# A nanobody against a Campylobacterales phosphomannomutase

Let us begin with the surface our nanobody covers. On this phosphomannomutase from Campylobacterales, it spans several strands, a helix and nearby loops, mixing hydrophobic side chains with polar and charged groups.

Here is the target, possibly one domain of the protein: MKRIIIEDKIFELSQIKQLYPAVEVFTGINDEVTQISLEWMDMESKGRVEVKRYAIFIVFKDDAKISFYYESREKLNIALKNIILK

And here is the starting nanobody: QVQLVESGGGLVQAGGSLRLSCAASGLTSSIYSMAWFRRAPGKEREFVAAIRWSDGSTYYADSVKGRFTISRDHAKNTVSLQMNSLRPEDTAVYYCAAHRKLYSGRPSFGPPTTYWGQGTRVTVSA

Modelled complex:
């Protein structure tokens, strides 16, 4: 039985459908927000991307969702480094 | 299935112009942004220009500012790159890229994904 520890919370790896980082950004239409990949954000880091927040998303096999939000890329990167797989 | 098809590449003399086009097909969801990248022989792929799909906001690499213009045809899911005052160092394979828009008020259908075209060659002769 493998478990994953994120932000001091323990999850059963077998119950996770998806686990991924993302950046929430404003699309430029009113207050509309979308998710973009870290790779796309890095390519547009010199552009005019208005970041709302950084995140780690977990989607479970029953479609339940958990989100961890971060105010900066550095804090997201630290959180990713601290993920423990047992 | 999403497909990006580039066109408009070719051979041109320095100082000349070319217009590249990229049509996106198979997108059942909206586009967040489309962009152009290029890869010169022996070099890594580098960013050229991007356009935000919602409002047409643009961003350019410093090396192409003032010479290249990215634009969109929102209705046709098509992005174009007008390349003026071309230089031999602009010689490269040009790639179209697109990033999907995932509405925050709807369930995610998966991680954010970038789609890439196969590229179109531009050769600028001295």
């Amino acid at each position: 039985m493998k478990r994953i520890i994120i932000e001091d919370k323990i999850f059963e790896l077998s119950q996770i459908k998806q686990l991924y980082p993302a950046v929430e950004v404003f699309t430029g239409i009113n207050d509309e927000v979308t998710q973009i990949s870290l790779e796309w954000m890095d390519m547009e880091s010199k552009g005019r991307v208005e970041v709302k927040r950084y995140a780690i998303f977990i989607v479970f096999k029953d479609d339940a969702k958990i989100s961890f939000y971060y105010e900066s890329r550095e804090k997201l990167n630290i959180a990713l480094k601290n993920i423990i797989l047992k | 299935q999403v497909q990006l098809v580039e066109s408009g590449g070719g051979l041109v003399q320095a100082g000349g112009s070319l217009r590249l086009s990229c049509a996106a097909s198979g997108l059942t969801s909206s586009i967040y942004s489309m962009a152009w990248f290029r890869r010169a022989p022996g070099k890594e792929r580098e960013f050229v220009a991007a356009i935000r799909w919602s409002d047409g906001s643009t961003y350019y690499a410093d090396s192409v500012k003032g010479r290249f213009t990215i634009s969109r045809d929102h209705a046709k899911n098509t992005v174009s790159l007008q390349m003026n005052s071309l230089r031999p160092e602009d010689t490269a394979v040009y790639y179209c890229a697109a990033h999907r828009k995932l509405y925050s008020g709807r369930p995610s259908f998966g991680p954010p994904t970038t789609y890439w075209g196969q590229g179109t060659r531009v050769t600028v002769s001295a």

Every effect we discuss comes from scoring a computed structure of the interface, and none has been confirmed by experiment. We compare each variant with the reference, the best design so far. Numbering is sequential along each chain and follows no antibody scheme.

## 1. Y32V/P111A

In the binder's CDR1, Tyr32 lies against target Val25, Thr34 and Ile36, while Pro111 in CDR3 rests on target Tyr20. We make them valine and alanine.

The variant ranks far lower, with no reliable placement on the target. Lost packing is a plausible cause, though we cannot tell which substitution is responsible.

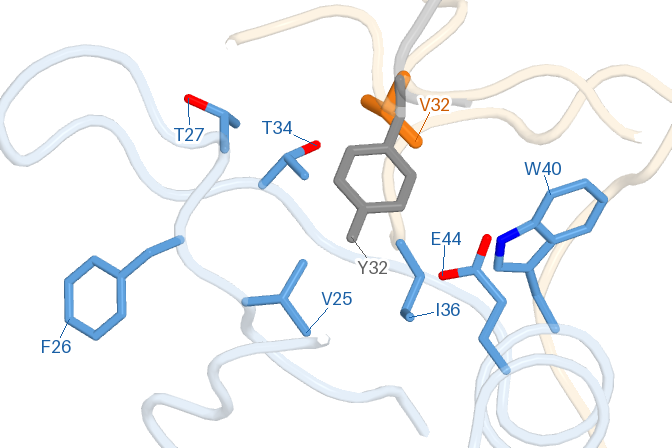
Y32V laid onto the reference pose, with the old side chain gray, the new one orange and target residues, including Val25, Thr34 and Ile36, blue. Throughout, dashed lines are the polar contacts of just the one model drawn; the discussion ignores those that don't recur across predictions.

## 2. L102Y

Leu102 in CDR3 hydrogen-bonds to target Thr34 through its backbone. What happens with tyrosine here?

It ranks higher and becomes the reference. Tyr102 keeps that bond, packs against target Gln35 and adds a backbone-to-backbone hydrogen bond with it. The ring may help settle the loop along the target strand.

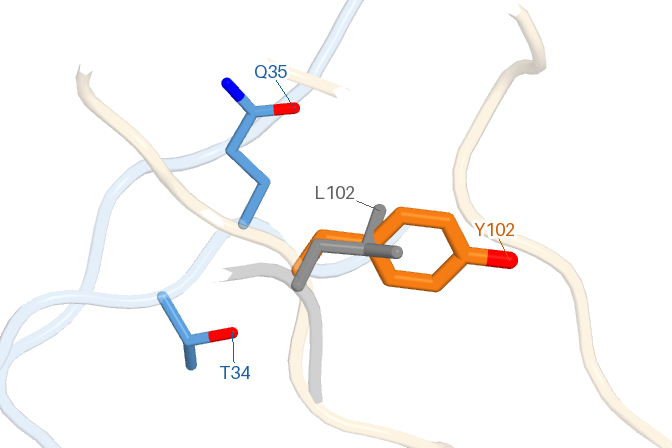
L102Y beside target Thr34 and Gln35.

## 3. P107L

Further along CDR3, Pro107 leans on target Lys65, and we replace it with leucine.

The ranking is essentially unchanged, so proline stays. Leucine meets target Val59 and Asp63 instead, apparently trading one contact for others of similar worth.

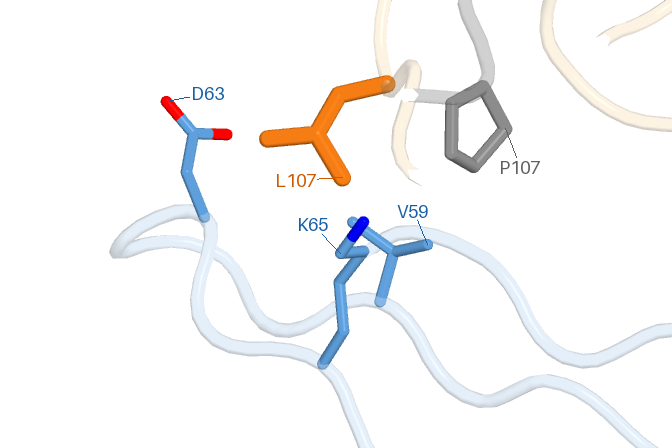
P107L, with the old binder laid onto the new pose, near target Val59, Asp63 and Lys65.

## 4. S33F/G105Y

Now two small residues become aromatic. Ser33 in CDR1 sits against target Trp40, and Gly105 in CDR3 grazes target Lys65.

The pair underperforms in silico. Both rings keep those partners, and new contacts join binder Phe47 to target Arg48 and the binder's Ser104 backbone to Lys65. However, binder Ala50 leaves target Glu44, and binder Ser54 loses its hydrogen bond to the target's Thr27 backbone. Added bulk at either site may shift the fit.

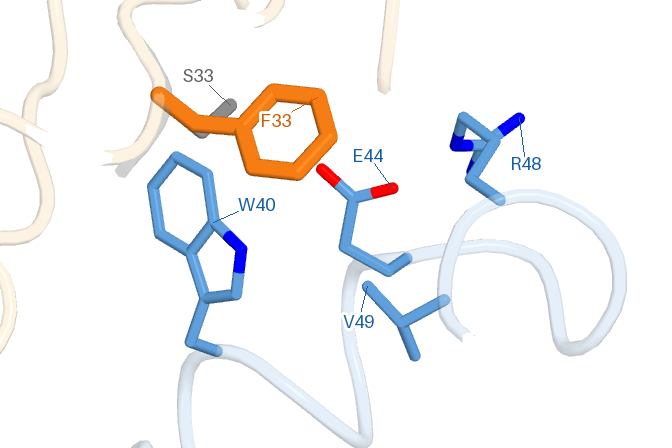
S33F among target Trp40, Glu44, Arg48 and Val49.

## 5. H99N

His99 in CDR3 packs against target Ile36 and Trp40 and hydrogen-bonds to the backbone of target Ser37. We substitute asparagine, another polar residue.

The calculation strongly disfavors it. Only the Trp40 contact survives, suggesting that the smaller amide cannot span the site as the ring does.

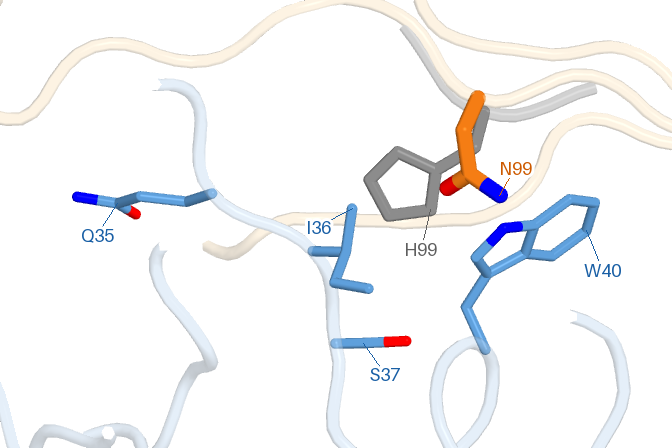
H99N with target Ile36, Ser37 and Trp40.

## 6. H99Y/F109L

Here tyrosine replaces binder His99 beside target Ile36, Ser37 and Trp40. Leucine replaces CDR3's Phe109, which just brushes target Gln18.

This variant is far inferior by the score, and its docking is uncertain. Tyrosine may be too long for the histidine site, but the two effects cannot be separated.

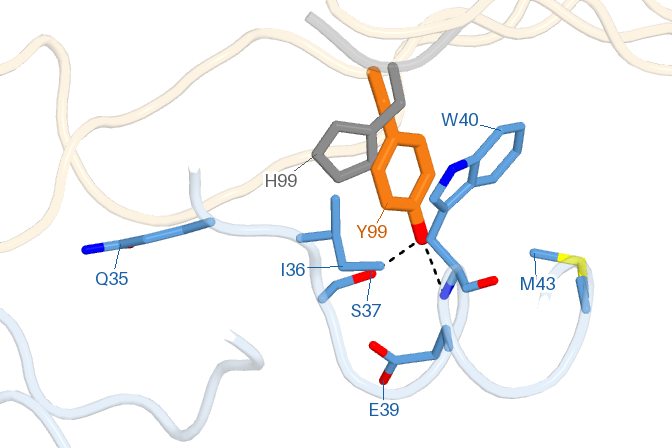
H99Y near target Ile36, Ser37, Trp40 and Met43.

## 7. S33Y/H99M

Binder Ser33 and His99 both touch target Trp40, with His99 also reaching Ile36 and Ser37. They become tyrosine and methionine.

The design ranks far lower and yields no dependable complex. Tyrosine may crowd the tryptophan, and methionine lacks histidine's ring nitrogens for hydrogen bonding. Either could contribute.

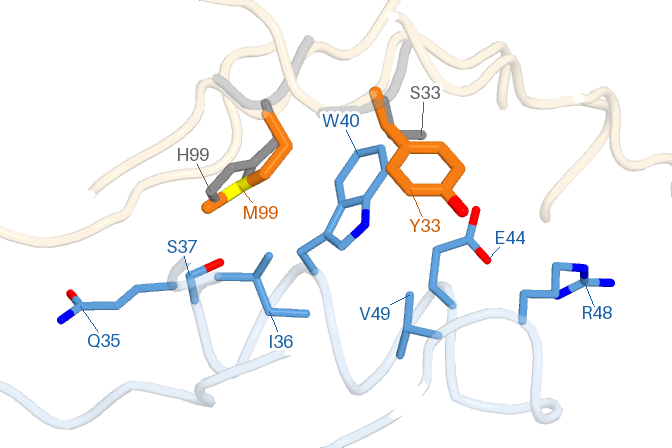
S33Y/H99M around target Ile36, Ser37, Trp40 and Glu44.

## 8. H99L

Consider leucine alone in place of binder His99, which contacts the target's hydrophobic Ile36 and Trp40 and its Ser37 backbone.

It underperforms by a wide margin in silico, leaving the pose unresolved. Hydrophobic bulk without a hydrogen bond appears insufficient here.

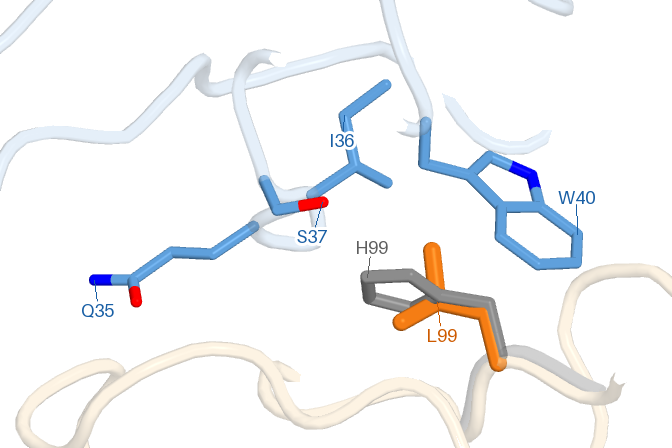
H99L beside target Ile36, Ser37 and Trp40.

## 9. Y32G/K101Q

In the reference, binder Tyr32 covers target Val25, Thr27, Thr34 and Ile36. Lys101 in CDR3 lies along target Glu32 and Thr34, forming a salt bridge with the glutamate. We substitute glycine and glutamine.

The pair is heavily disfavored by the calculation, and no convincing arrangement emerges. Removing the ring could leave a gap over the strands, although the charge disappears at the same time.

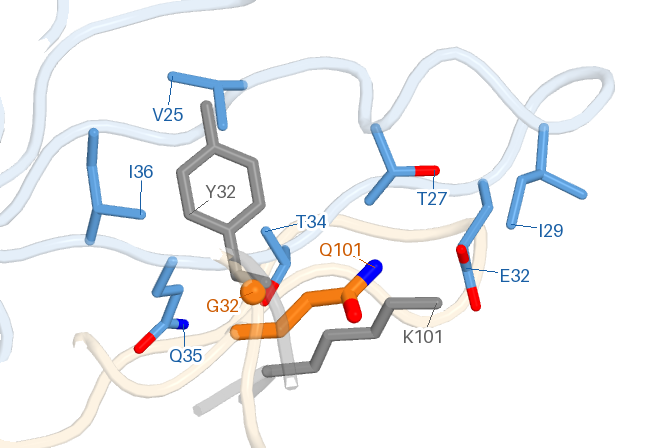
Y32G/K101Q laid onto the reference pose, near target Val25, Glu32, Thr34 and Ile36.

## 10. K101S

This time we change only binder Lys101, the salt-bridge partner of target Glu32 and neighbor of Thr34, to serine.

The variant outperforms the reference in silico and takes its place, carrying L102Y along. Ser101 hydrogen-bonds to target Thr34. Binder Tyr32 and framework Phe37 gain packing on target Trp40, while binder Ser33 switches from packing against that tryptophan to hydrogen-bonding with it. In exchange, binder Tyr32 and Tyr102 stop packing on target Thr27 and Gln35, respectively.

A short polar side chain may let the nanobody sit more snugly around the helix, outweighing the lost salt bridge.

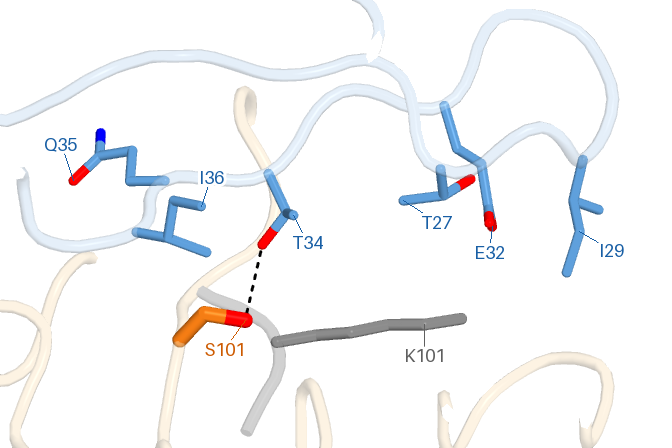
K101S with target Glu32, Thr34 and Gln35.

## 11. H99V/G110L

Valine replaces binder His99 against target Ile36, Ser37 and Trp40. Leucine replaces CDR3's Gly110, which skims target Gln18 and Tyr20.

By the score, the result is far inferior. Val99 retains only Trp40, and binder Ser33, Ser101 and Ser104 lose hydrogen bonds to target Trp40, Thr34 and Val33. Gains, including a bond from the Leu110 backbone to Tyr20, do not compensate. Losing histidine is the likelier cause, though it is not isolated here.

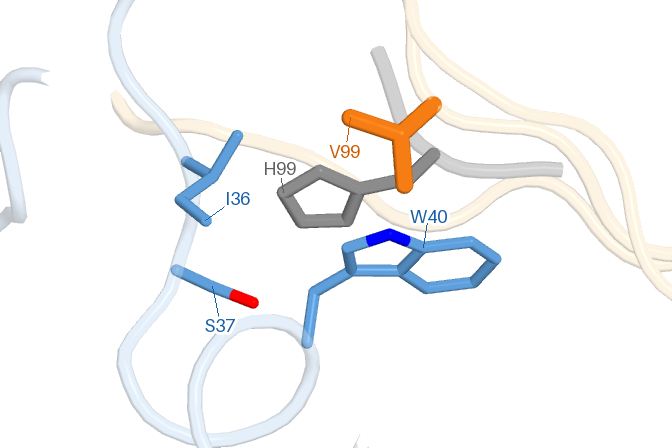
H99V against target Ile36, Ser37 and Trp40.

## 12. F109D

Binder Phe109 has only glancing contact with target Gln18. We swap its ring for a charged aspartate.

The two designs rank about equally, and we keep phenylalanine. Asp109 hydrogen-bonds to Gln18 through its backbone, so the side chain seems to matter little in this reference.

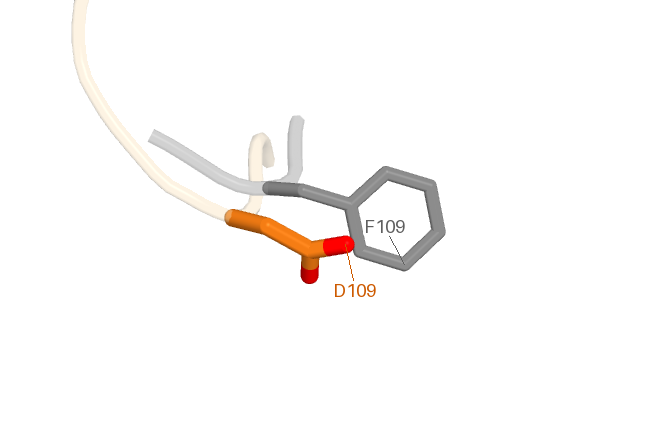
F109D, with no target residue close enough to draw.

## 13. H99E

Glutamate now takes the place of binder His99, which packs on target Ile36, Ser37 and Trp40 and bonds to the Ser37 backbone.

It ranks far lower, without a trustworthy pose. Confining a negative charge beside hydrophobic side chains is probably costly.

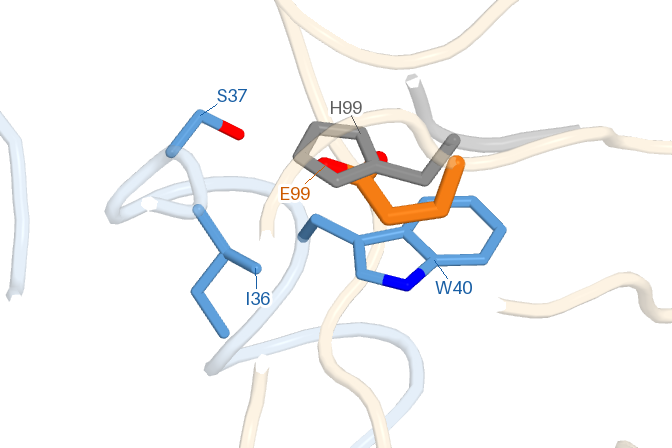
H99E laid onto the reference pose, beside target Ile36, Ser37 and Trp40.

## 14. H99F

Phenylalanine offers another flat ring where binder His99 meets target Ile36, Ser37 and Trp40.

The calculation disfavors it sharply and cannot place the nanobody with confidence. Aromatic character alone seems inadequate, perhaps because this larger ring cannot make the hydrogen bond.

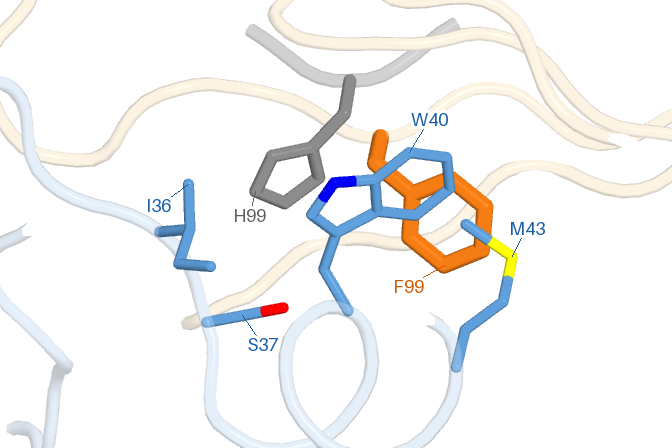
H99F among target Ile36, Ser37, Trp40 and Met43.

## 15. S33V

Binder Ser33 now hydrogen-bonds to both Trp40 and Glu44 on the target helix. We exchange it for valine.

The variant greatly underperforms in silico. Valine touches Trp40 but makes neither bond, and binder Tyr32 and Ala50 lose their packing on Trp40 and Glu44, respectively. This points to a need for a small side chain with a hydroxyl.

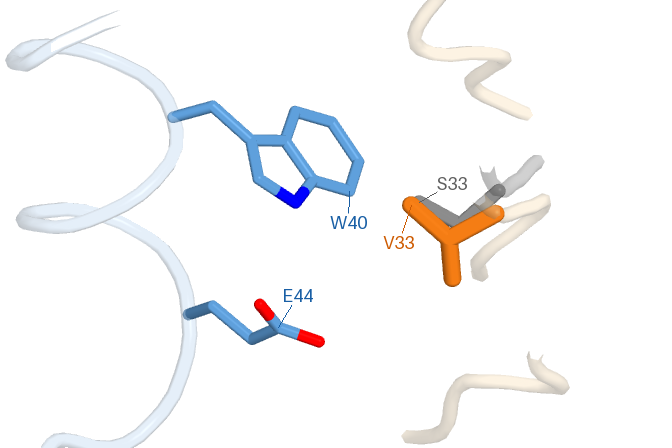
S33V beside target Trp40 and Glu44.

## 16. H99T

Threonine brings a hydroxyl to the site where binder His99 touches target Ile36 and Trp40 and bonds to Ser37.

It is far inferior by the score, with no secure docking. The short, branched side chain probably cannot reproduce histidine's reach.

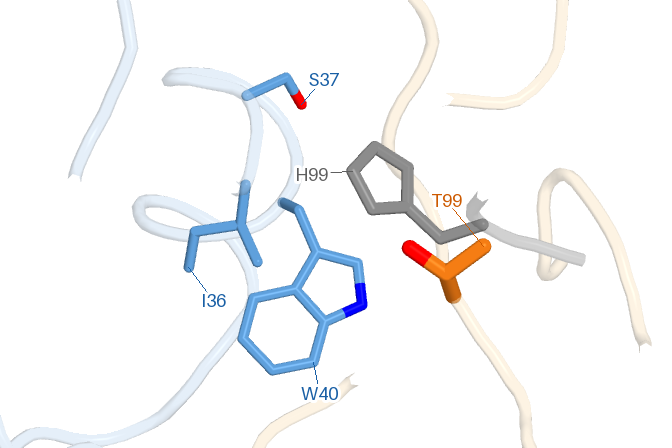
H99T near target Ile36, Ser37 and Trp40.

## 17. H99L/Y103F

We pair leucine at binder His99, beside target Ile36, Ser37 and Trp40, with removal of the hydroxyl from CDR3's Tyr103, which rests on target Thr27, Glu32 and Thr34.

The combination ranks far lower, and its pose is uncertain. H99L alone behaves similarly, so we learn little about Y103F.

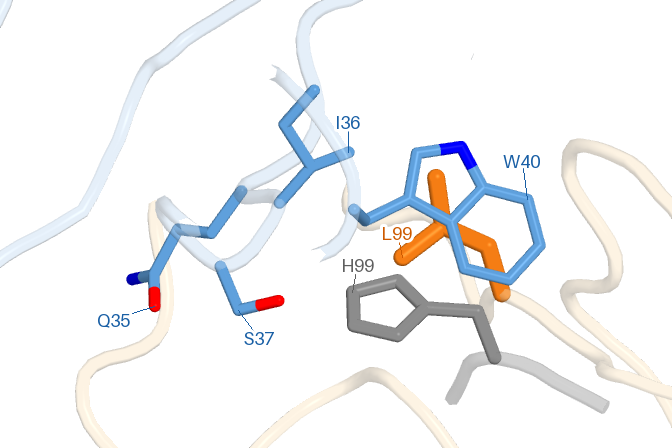
H99L with target Gln35, Ile36, Ser37 and Trp40.

## 18. D55G/P107E

Neither Asp55 in CDR2 nor Pro107 in CDR3 touches the target consistently in the current reference. They become glycine and glutamate.

The calculation favors the pair, and we keep both. Gly55 only grazes target Ile29, and Glu107 finds no stable partner. Elsewhere, binder Arg52 gains a hydrogen bond to the target's Arg48 backbone, and binder Ser54 gains one to target Glu32. Either substitution may free a loop to adjust, but their own contacts do not explain the gain.

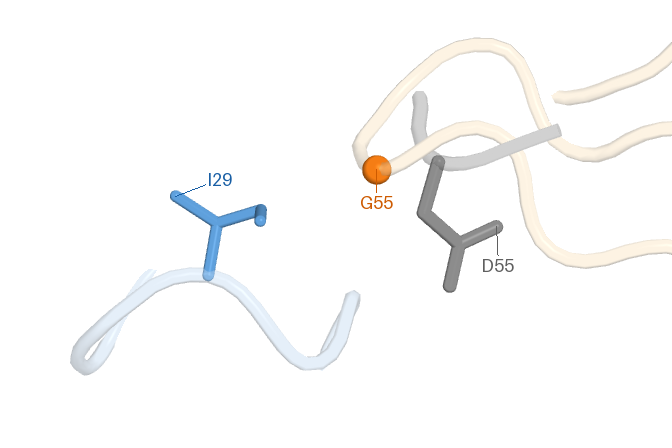
D55G near target Ile29.

## What this target wants

The best design carries D55G/K101S/L102Y/P107E and ranks far higher than the start, with a confidently predicted interface.

Here is its sequence: QVQLVESGGGLVQAGGSLRLSCAASGLTSSIYSMAWFRRAPGKEREFVAAIRWSGGSTYYADSVKGRFTISRDHAKNTVSLQMNSLRPEDTAVYYCAAHRSYYSGRESFGPPTTYWGQGTRVTVSA

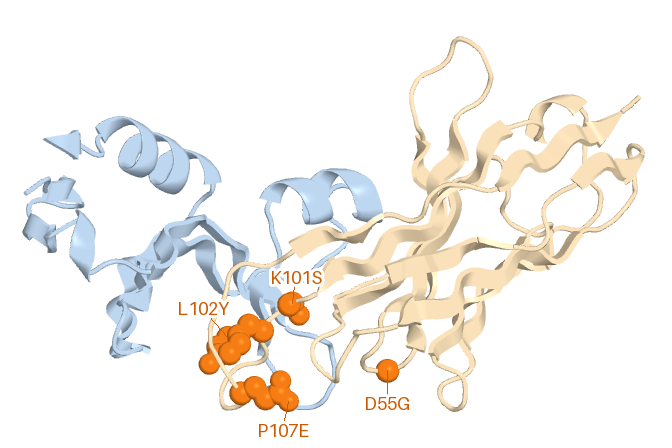
The final complex, with the target pale blue, the binder pale orange and side chains that differ from the start as orange spheres.

The predictions favor a binder that surrounds target Trp40 with both packing and hydrogen bonds. That means histidine at binder position 99, reaching the target's Ser37 backbone, and serine at 33, bonding to target Trp40 and Glu44. Binder Tyr32 covers the adjoining strands and seems worth keeping, although it is only changed in pairs. Framework Phe37 and Trp116 cover target Met43 but remain untested.

Along the target's Thr34 and Gln35, the calculation prefers serine to lysine at binder position 101, and tyrosine to leucine at 102. Gly55 and Glu107 are favored together. Positions 107 and 109 each tolerate a lone substitution, though the final Phe109 packs against target Tyr20, Phe57, Val59 and Lys65 and may no longer be so forgiving.

Above all, the predictions argue against placing a bulkier, hydrophobic residue at binder position 33, and against replacing His99, whether with a polar, acidic, aliphatic or aromatic side chain.